Nanobody design against a muconolactone isomerase domain-containing protein from Bacteroidota

Target: MSEFLLNSELLDAKGKDFMQLVSNQRTYIDEMIMDGKVTSYAISIDRTKLWAVIVAQSESDAVNIIANFPIIDYMQFELHELLFHNSAQDLVSHISLN

Starting nanobody, numbered sequentially along the chain: EVQLVESGGGLVQPGGSLRLSCAASGVTSSLYIMGWFRQAPGKGREFVATHVVVDRVDRTNYADSVKGRFTISRDNAGNSVYLQMNSLRAEDTAVYYCLFTEIFLGGTTRTKTYWGQGTQVTVSS

The predicted pose of the binder on its target:
Amino acid sequence: MSEFLLNSELLDAKGKDFMQLVSNQRTYIDEMIMDGKVTSYAISIDRTKLWAVIVAQSESDAVNIIANFPIIDYMQFELHELLFHNSAQDLVSHISLN
Amino acid sequence: EVQLVESGGGLVQPGGSLRLSCAASGVTSSLYIMGWFRQAPGKGREFVATHVVVDRVDRTNYADSVKGRFTISRDNAGNSVYLQMNSLRAEDTAVYYCLFTEIFLGGTTRTKTYWGQGTQVTVSS
């Protein structure tokens, strides 16, 4: 399993049809988080950027997860395989093992 | 570089049908997403339909306003996408744009999105 950083822009993500997809997007992301396939998900305050950390076996598998996003038609993105990813949650876990 | 050629627009009576075509040339990736957006005068660009064919993903998505009336399809070669528009209404009047997003793998995944020049659809009695 590898971690991938999703760095994306949301194109023309205004208007009624996009807003109807937002609920579906939140539901899909919540499912992926519960399945351990997404570990971080963020949208910028102006709603033009979307970031996520995706857990998958390969670059192709990570792209398949993104391709199922309800909002995929509004996205341009880059996906970067990570050498490592530390978070405050991970650091707290390592401290308690000592 | 991808080039998109749209065709099939025109003037049609309410309740009529049109079929839009979008042919892509210069495709270098086997992973892509094709679709249609539209823009009515004085309005923003809005989603119409997409066909997502990315590795193991193969699905279509439609705007609620066109479900049951519009059908997106592609040819078996995968370089052309079609929009069959039935039961057309005055509110379907817009410039229809083909969208094509190439997906490139290779350690860093990138996408590149191309837009066609647009084809006018006018629904009027």

All structures and binding effects described here were predicted by computer, not measured.

Mutant 1. V57N+I103H+L105F was predicted to weaken binding greatly relative to the starting nanobody, the initial working design. In CDR2, Val57 had packed against target Asn64, Ala67 and Asn68. In CDR3, Ile103 had grazed target Val63 and Leu105 had rested on target Glu59. The mutant gave no reliable pose, so its contacts could not be read. Making two hydrophobic side chains polar may have been costly, and the mutant was dropped.

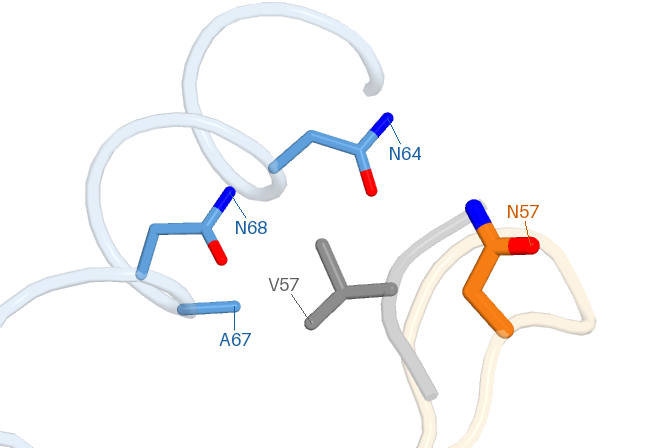
V57N near target Asn64, Ala67 and Asn68, with the mutant laid onto the earlier pose (old side chain gray, new one orange, target residues blue). Throughout, dashed lines are the polar contacts of just the one model drawn; the description keeps to bonds found in a majority of the models.

Mutant 2. The L105F+T111H mutant was expected to bind far less tightly than the working design. Thr111 in CDR3 had paired its backbone with that of target Phe77, a strand residue, adding a side-chain hydrogen bond and packing. A histidine ring might not fit where a small hydroxyl side chain had served, but with no dependable pose this remained an inference. Neither replacement was kept.

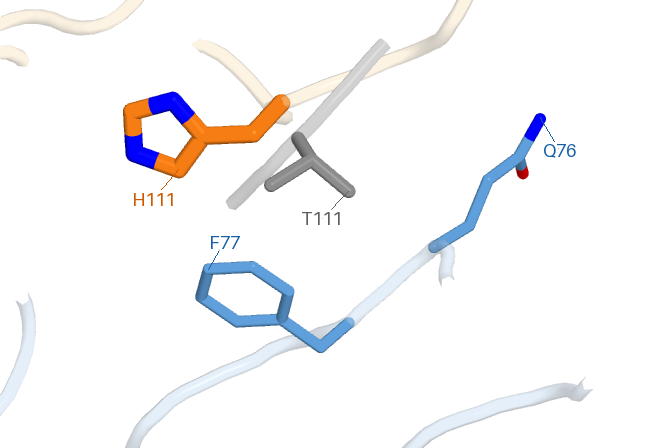
T111H near target Gln76 and Phe77, with the mutant laid onto the earlier pose.

Mutant 3. Applied to this binder, L105R+R110N was predicted to be detrimental. In CDR3, Leu105 had packed on target Glu59, while Arg110 had only brushed target Phe77 and Glu78. An arginine at 105 could in principle pair with the glutamate, but the complex could not be modelled with confidence. The working design stood.

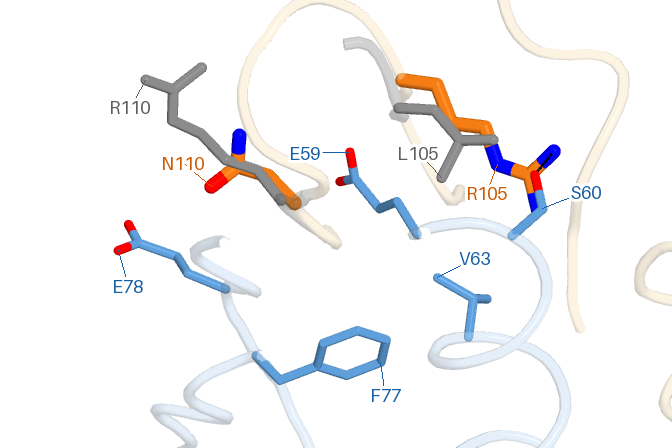
L105R+R110N with target Glu59, Ser60, Val63, Phe77 and Glu78.

Mutant 4. G107S+T108R weakened predicted binding. Arg108 in CDR3 kept the threonine's packing on target His80 and added a salt bridge to target Glu78. However, the backbone hydrogen bonds from binder positions 106 and 107 to target Glu59 disappeared. Glycine allows backbone angles that serine disfavors, so the loop may have changed shape. The new salt bridge was not enough, and the mutant was discarded.

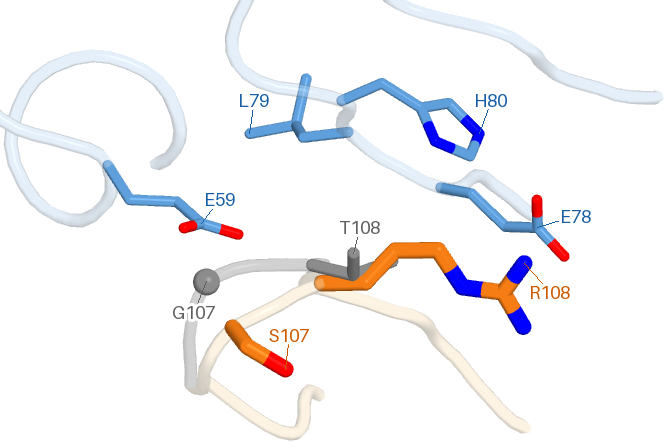
G107S+T108R with target Glu59, Glu78, Leu79 and His80.

Mutant 5. The T50H+D55Q+T109I mutant was computed to bind much less tightly than the working design. All three original residues had made hydrogen bonds: Thr50 in CDR2 to target Asp73, Asp55 in CDR2 to target Ser60 and Asn64, and Thr109 in CDR3 to target Glu59 and Leu79. Each replacement was larger and could have crowded its site. No trustworthy pose emerged, and none was retained.

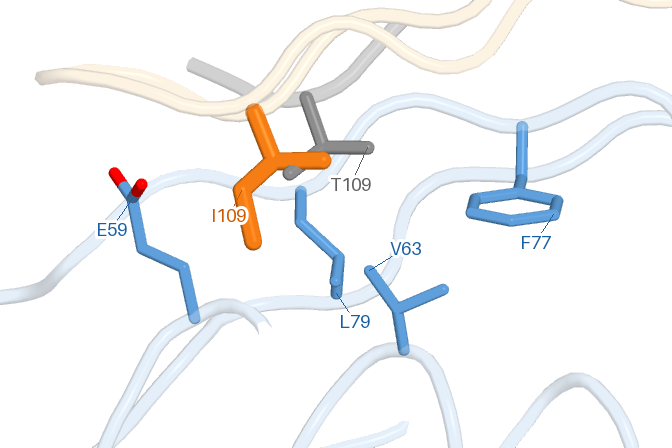
T109I with target Glu59, Val63, Phe77 and Leu79.

Mutant 6. In this binder, V52Y+L105H was predicted to be highly detrimental. Val52 in CDR2 had lain just within reach of target Ala67, Ile72 and Asp73, and Leu105 had packed on target Glu59. Light contact need not mean room for a tyrosine, although without a firm pose the cause stayed unknown. The working design was unchanged.

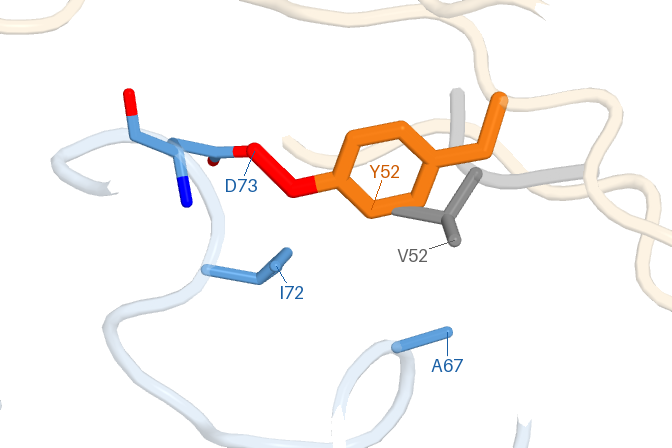
V52Y with target Ala67, Ile72 and Asp73.

Mutant 7. I33M+T109V was predicted to strengthen binding. Met33 in CDR1 packed on target Ile72, as isoleucine had. Val109 gave up the threonine's hydrogen bonds to target Glu59 but packed against Glu59, Val63 and Leu79 and kept the backbone pairing with Leu79. Valine has threonine's shape without its hydroxyl, which plausibly suited these largely nonpolar neighbors. Elsewhere, framework Asn61 gained a hydrogen bond to target Asp73, and binder Leu105 loosened from target Glu59. This became the working design.

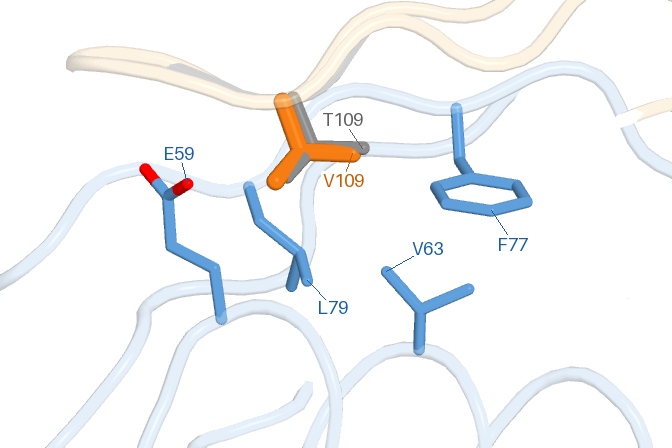
T109V with target Glu59, Val63, Phe77 and Leu79.

Mutant 8. The V54T+R56A mutant was expected to bind more tightly than the working design. In CDR2, position 54 exchanged packing on target Val63 and Ala67 for a hydrogen bond to target Asn64. Ala56 still packed on Asn64, but the arginine's backbone hydrogen bond to it and its salt bridge to target Asp61 were lost. That bridge was evidently dispensable, perhaps because a flexible charged side chain pays heavily to be held still. Both replacements were carried forward.

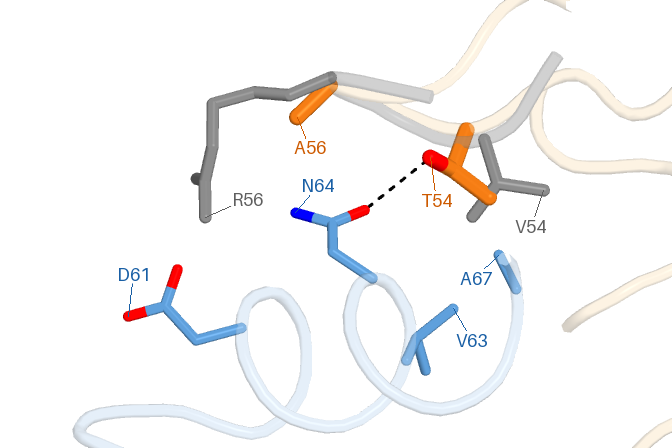
V54T+R56A with target Asp61, Val63, Asn64 and Ala67.

Mutant 9. Applied to this binder, L31F+L105F was predicted to be beneficial. Leu31 in CDR1 had made no steady contact, and Leu105 in CDR3 only marginal ones. Both phenylalanines packed on target Ser60 and Val63, with Phe105 also covering target Glu59. Their broader surfaces apparently outweighed losing the backbone hydrogen bonds from binder Gly106 and Gly107 to target Glu59, and the contact of binder Val109 with target Val63. Both were kept. L105F had also appeared in mutants 1 and 2, a reminder that a replacement cannot be judged apart from its companions and background.

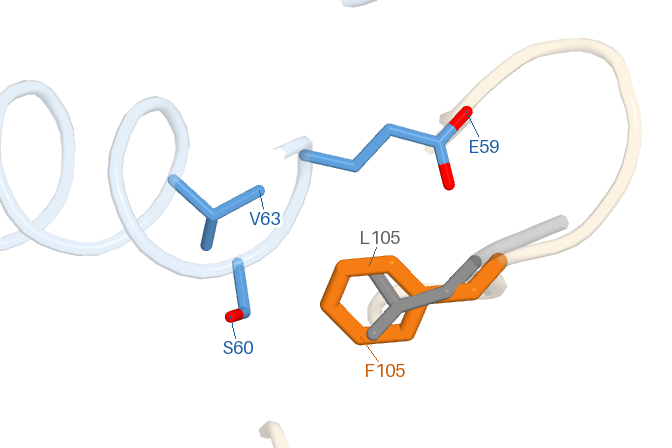
L105F with target Glu59, Ser60 and Val63.

Mutant 10. M33R+F104V+R110H strengthened predicted binding. Where Met33 had packed on target Ile72, Arg33 hydrogen-bonded to the backbone of target Ile72 and Met75 and lay against target Asp73. Arginine's long reach and hydrogen-bond donors suit exposed backbone carbonyls. In CDR3, His110 packed on target Glu78, which the arginine had hardly reached, while position 104 made no steady contact before or after. The individual contributions could not be separated, and all three entered the working design.

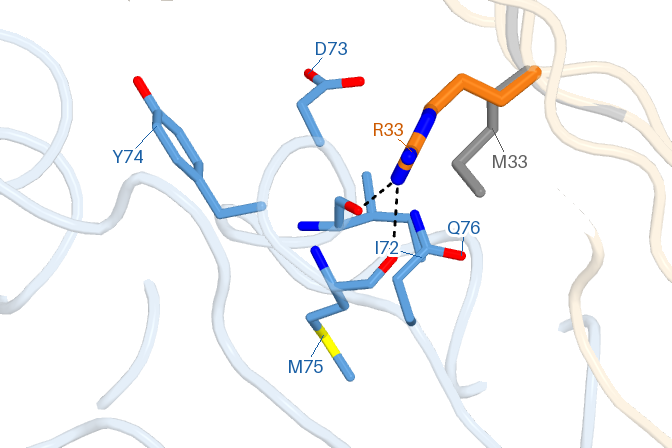
M33R with target Ile72, Asp73, Tyr74, Met75 and Gln76.

Mutant 11. The R59L+F105V mutant was computed to bind far less tightly than the working design. Leu59 in CDR2 still packed on target Asn68 but could not supply the arginine's hydrogen bonds to the backbone of target Ala67 and Phe69. The smaller Val105 only skimmed target Glu59, Ser60 and Val63. Framework Arg45 also lost a salt bridge to target Asp12. Any of these losses could have mattered, and the mutant was dropped.

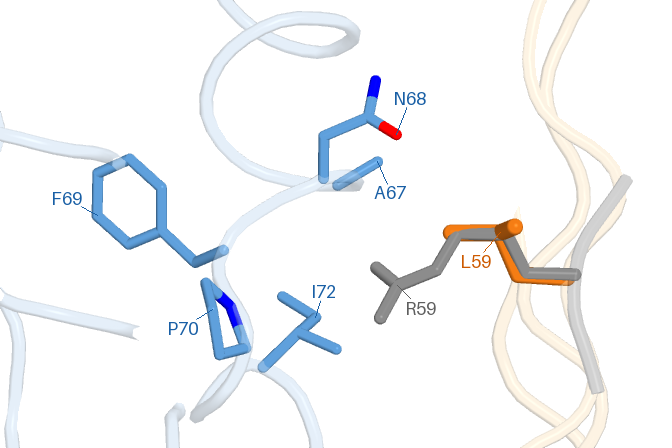
R59L with target Ala67, Asn68, Phe69, Pro70 and Ile72.

Mutant 12. In this binder, I103A+T111S was predicted to be very detrimental. Ile103 had by now packed against target Val63 and Phe77, and alanine reached neither, probably leaving a gap. Ser111 preserved the interactions with target Phe77 but lost the threonine's hydrogen bond to target Gln76. Binder Arg33 also lost its hydrogen bonds to the target backbone, suggesting that the disturbance spread beyond CDR3. Neither replacement was kept.

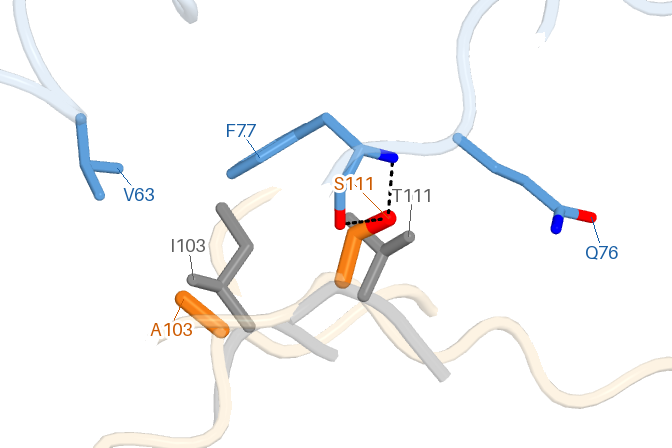
I103A+T111S with target Val63, Gln76 and Phe77.

Mutant 13. F31W+T113K was predicted to weaken binding sharply. Trp31 retained packing on target Ser60 and Val63 and extended it to Asn64. Lys113 in CDR3 touched target Leu11 instead of hydrogen-bonding to target Gln76. Meanwhile, binder Ile103 left target Phe77, and binder Arg45 lost its salt bridge to target Asp12. The larger side chains may have nudged the nanobody out of position. The working design stood.

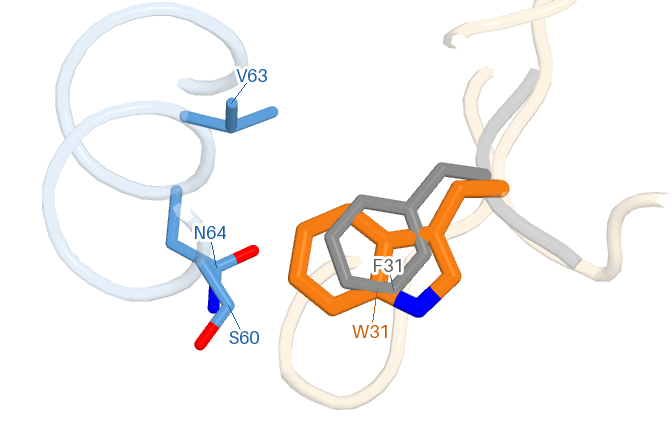
F31W with target Ser60, Val63 and Asn64.

Mutant 14. The A56H+V109I+T111V mutant was expected to bind much less tightly than the working design. His56 gained a hydrogen bond to target Asn64, which alanine had by now scarcely touched. However, Ile109 shifted to target Glu78 and His80 and lost the backbone pairing with Leu79. Val111 packed on target Phe77 and Leu79 but made none of the threonine's hydrogen bonds. CDR3 seemed to have slipped along the target strand, and the mutant was discarded.

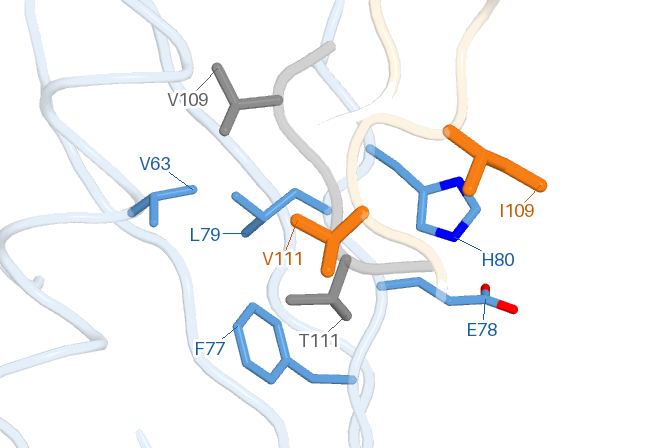
V109I+T111V with target Val63, Phe77, Glu78, Leu79 and His80, the old binder laid onto the new pose.

Mutant 15. Applied to this binder, A56Y+F105R was predicted to be strongly detrimental. Tyr56 packed on target Asn64, but Arg105 only brushed target Glu59 and Ser60 and formed no salt bridge. Binder Phe31 also came away from target Ser60 and Val63, hinting that the two phenylalanines had supported each other on this helix. Neither replacement was retained.

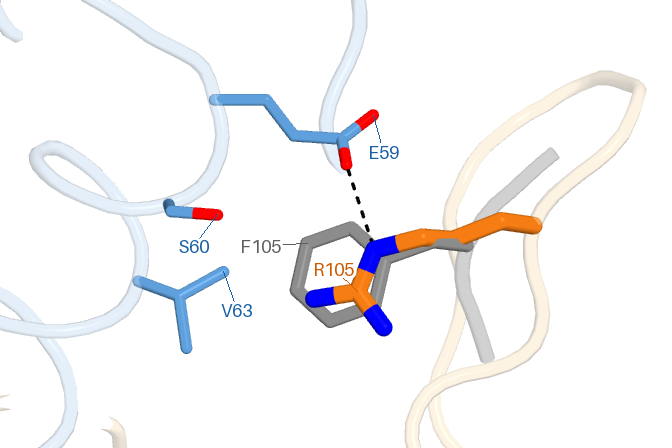
F105R with target Glu59, Ser60 and Val63.

Mutant 16. D55H+T111F greatly weakened predicted binding. Asp55 in CDR2 had hydrogen-bonded to target Asn64, and Thr111 in CDR3 to target Gln76 and Phe77. Phenylalanine has no hydroxyl and is much bulkier than threonine, so it probably fitted the strand edge poorly. No convincing pose was found to check this, and the mutant was dropped.

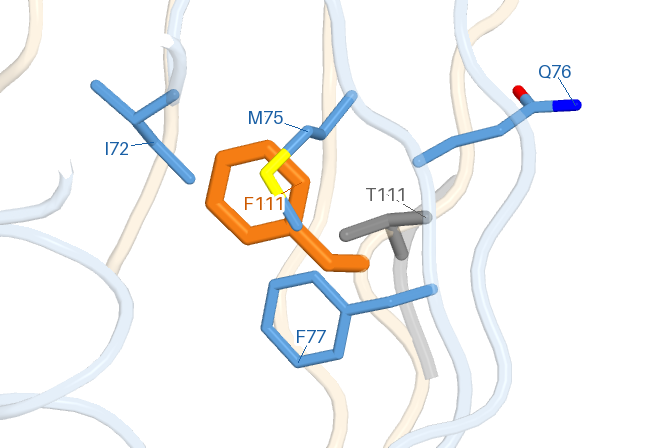
T111F with target Ile72, Met75, Gln76 and Phe77.

The best design overall was mutant 10, carrying L31F+I33R+V54T+R56A+F104V+L105F+T109V+R110H. It had a confidently modelled interface and was predicted to bind far better than the starting nanobody.

Final sequence: EVQLVESGGGLVQPGGSLRLSCAASGVTSSFYRMGWFRQAPGKGREFVATHVVTDAVDRTNYADSVKGRFTISRDNAGNSVYLQMNSLRAEDTAVYYCLFTEIVFGGTVHTKTYWGQGTQVTVSS

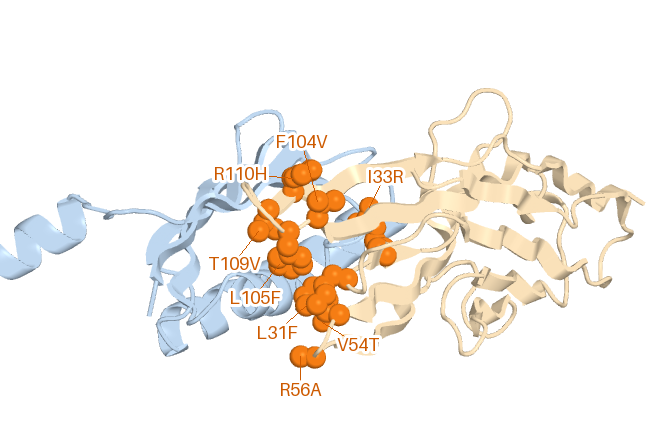
The final complex, with the target pale blue, the binder pale orange and side chains that differ from the start as orange spheres.

The predictions favored a binder whose CDR3 paired with the target strand at Phe77 and Leu79, using valine at binder position 109 and threonine at 111, with Thr113 bonding to target Gln76. Around target Val63 they favored hydrophobic cover from binder Phe31, Ile103 and Phe105, and beside target Asn64, small polar partners in binder Thr54 and Asp55. The target stretch from Ala67 to Met75 was best served by binder Arg33 and Arg59 reaching its backbone, Thr50 and Asn61 bonding to target Asp73, and framework Phe47 packing on target Asp73 and Tyr74.

Since replacements always came in groups, the cautions apply to combinations. The predictions disfavored mutants that replaced binder Thr111, enlarged position 109 to isoleucine, shrank Ile103, removed Arg59, or put a small or positively charged side chain at 105. They did not reward an added salt bridge or extra bulk when backbone hydrogen bonds or hydrophobic packing were lost along the way.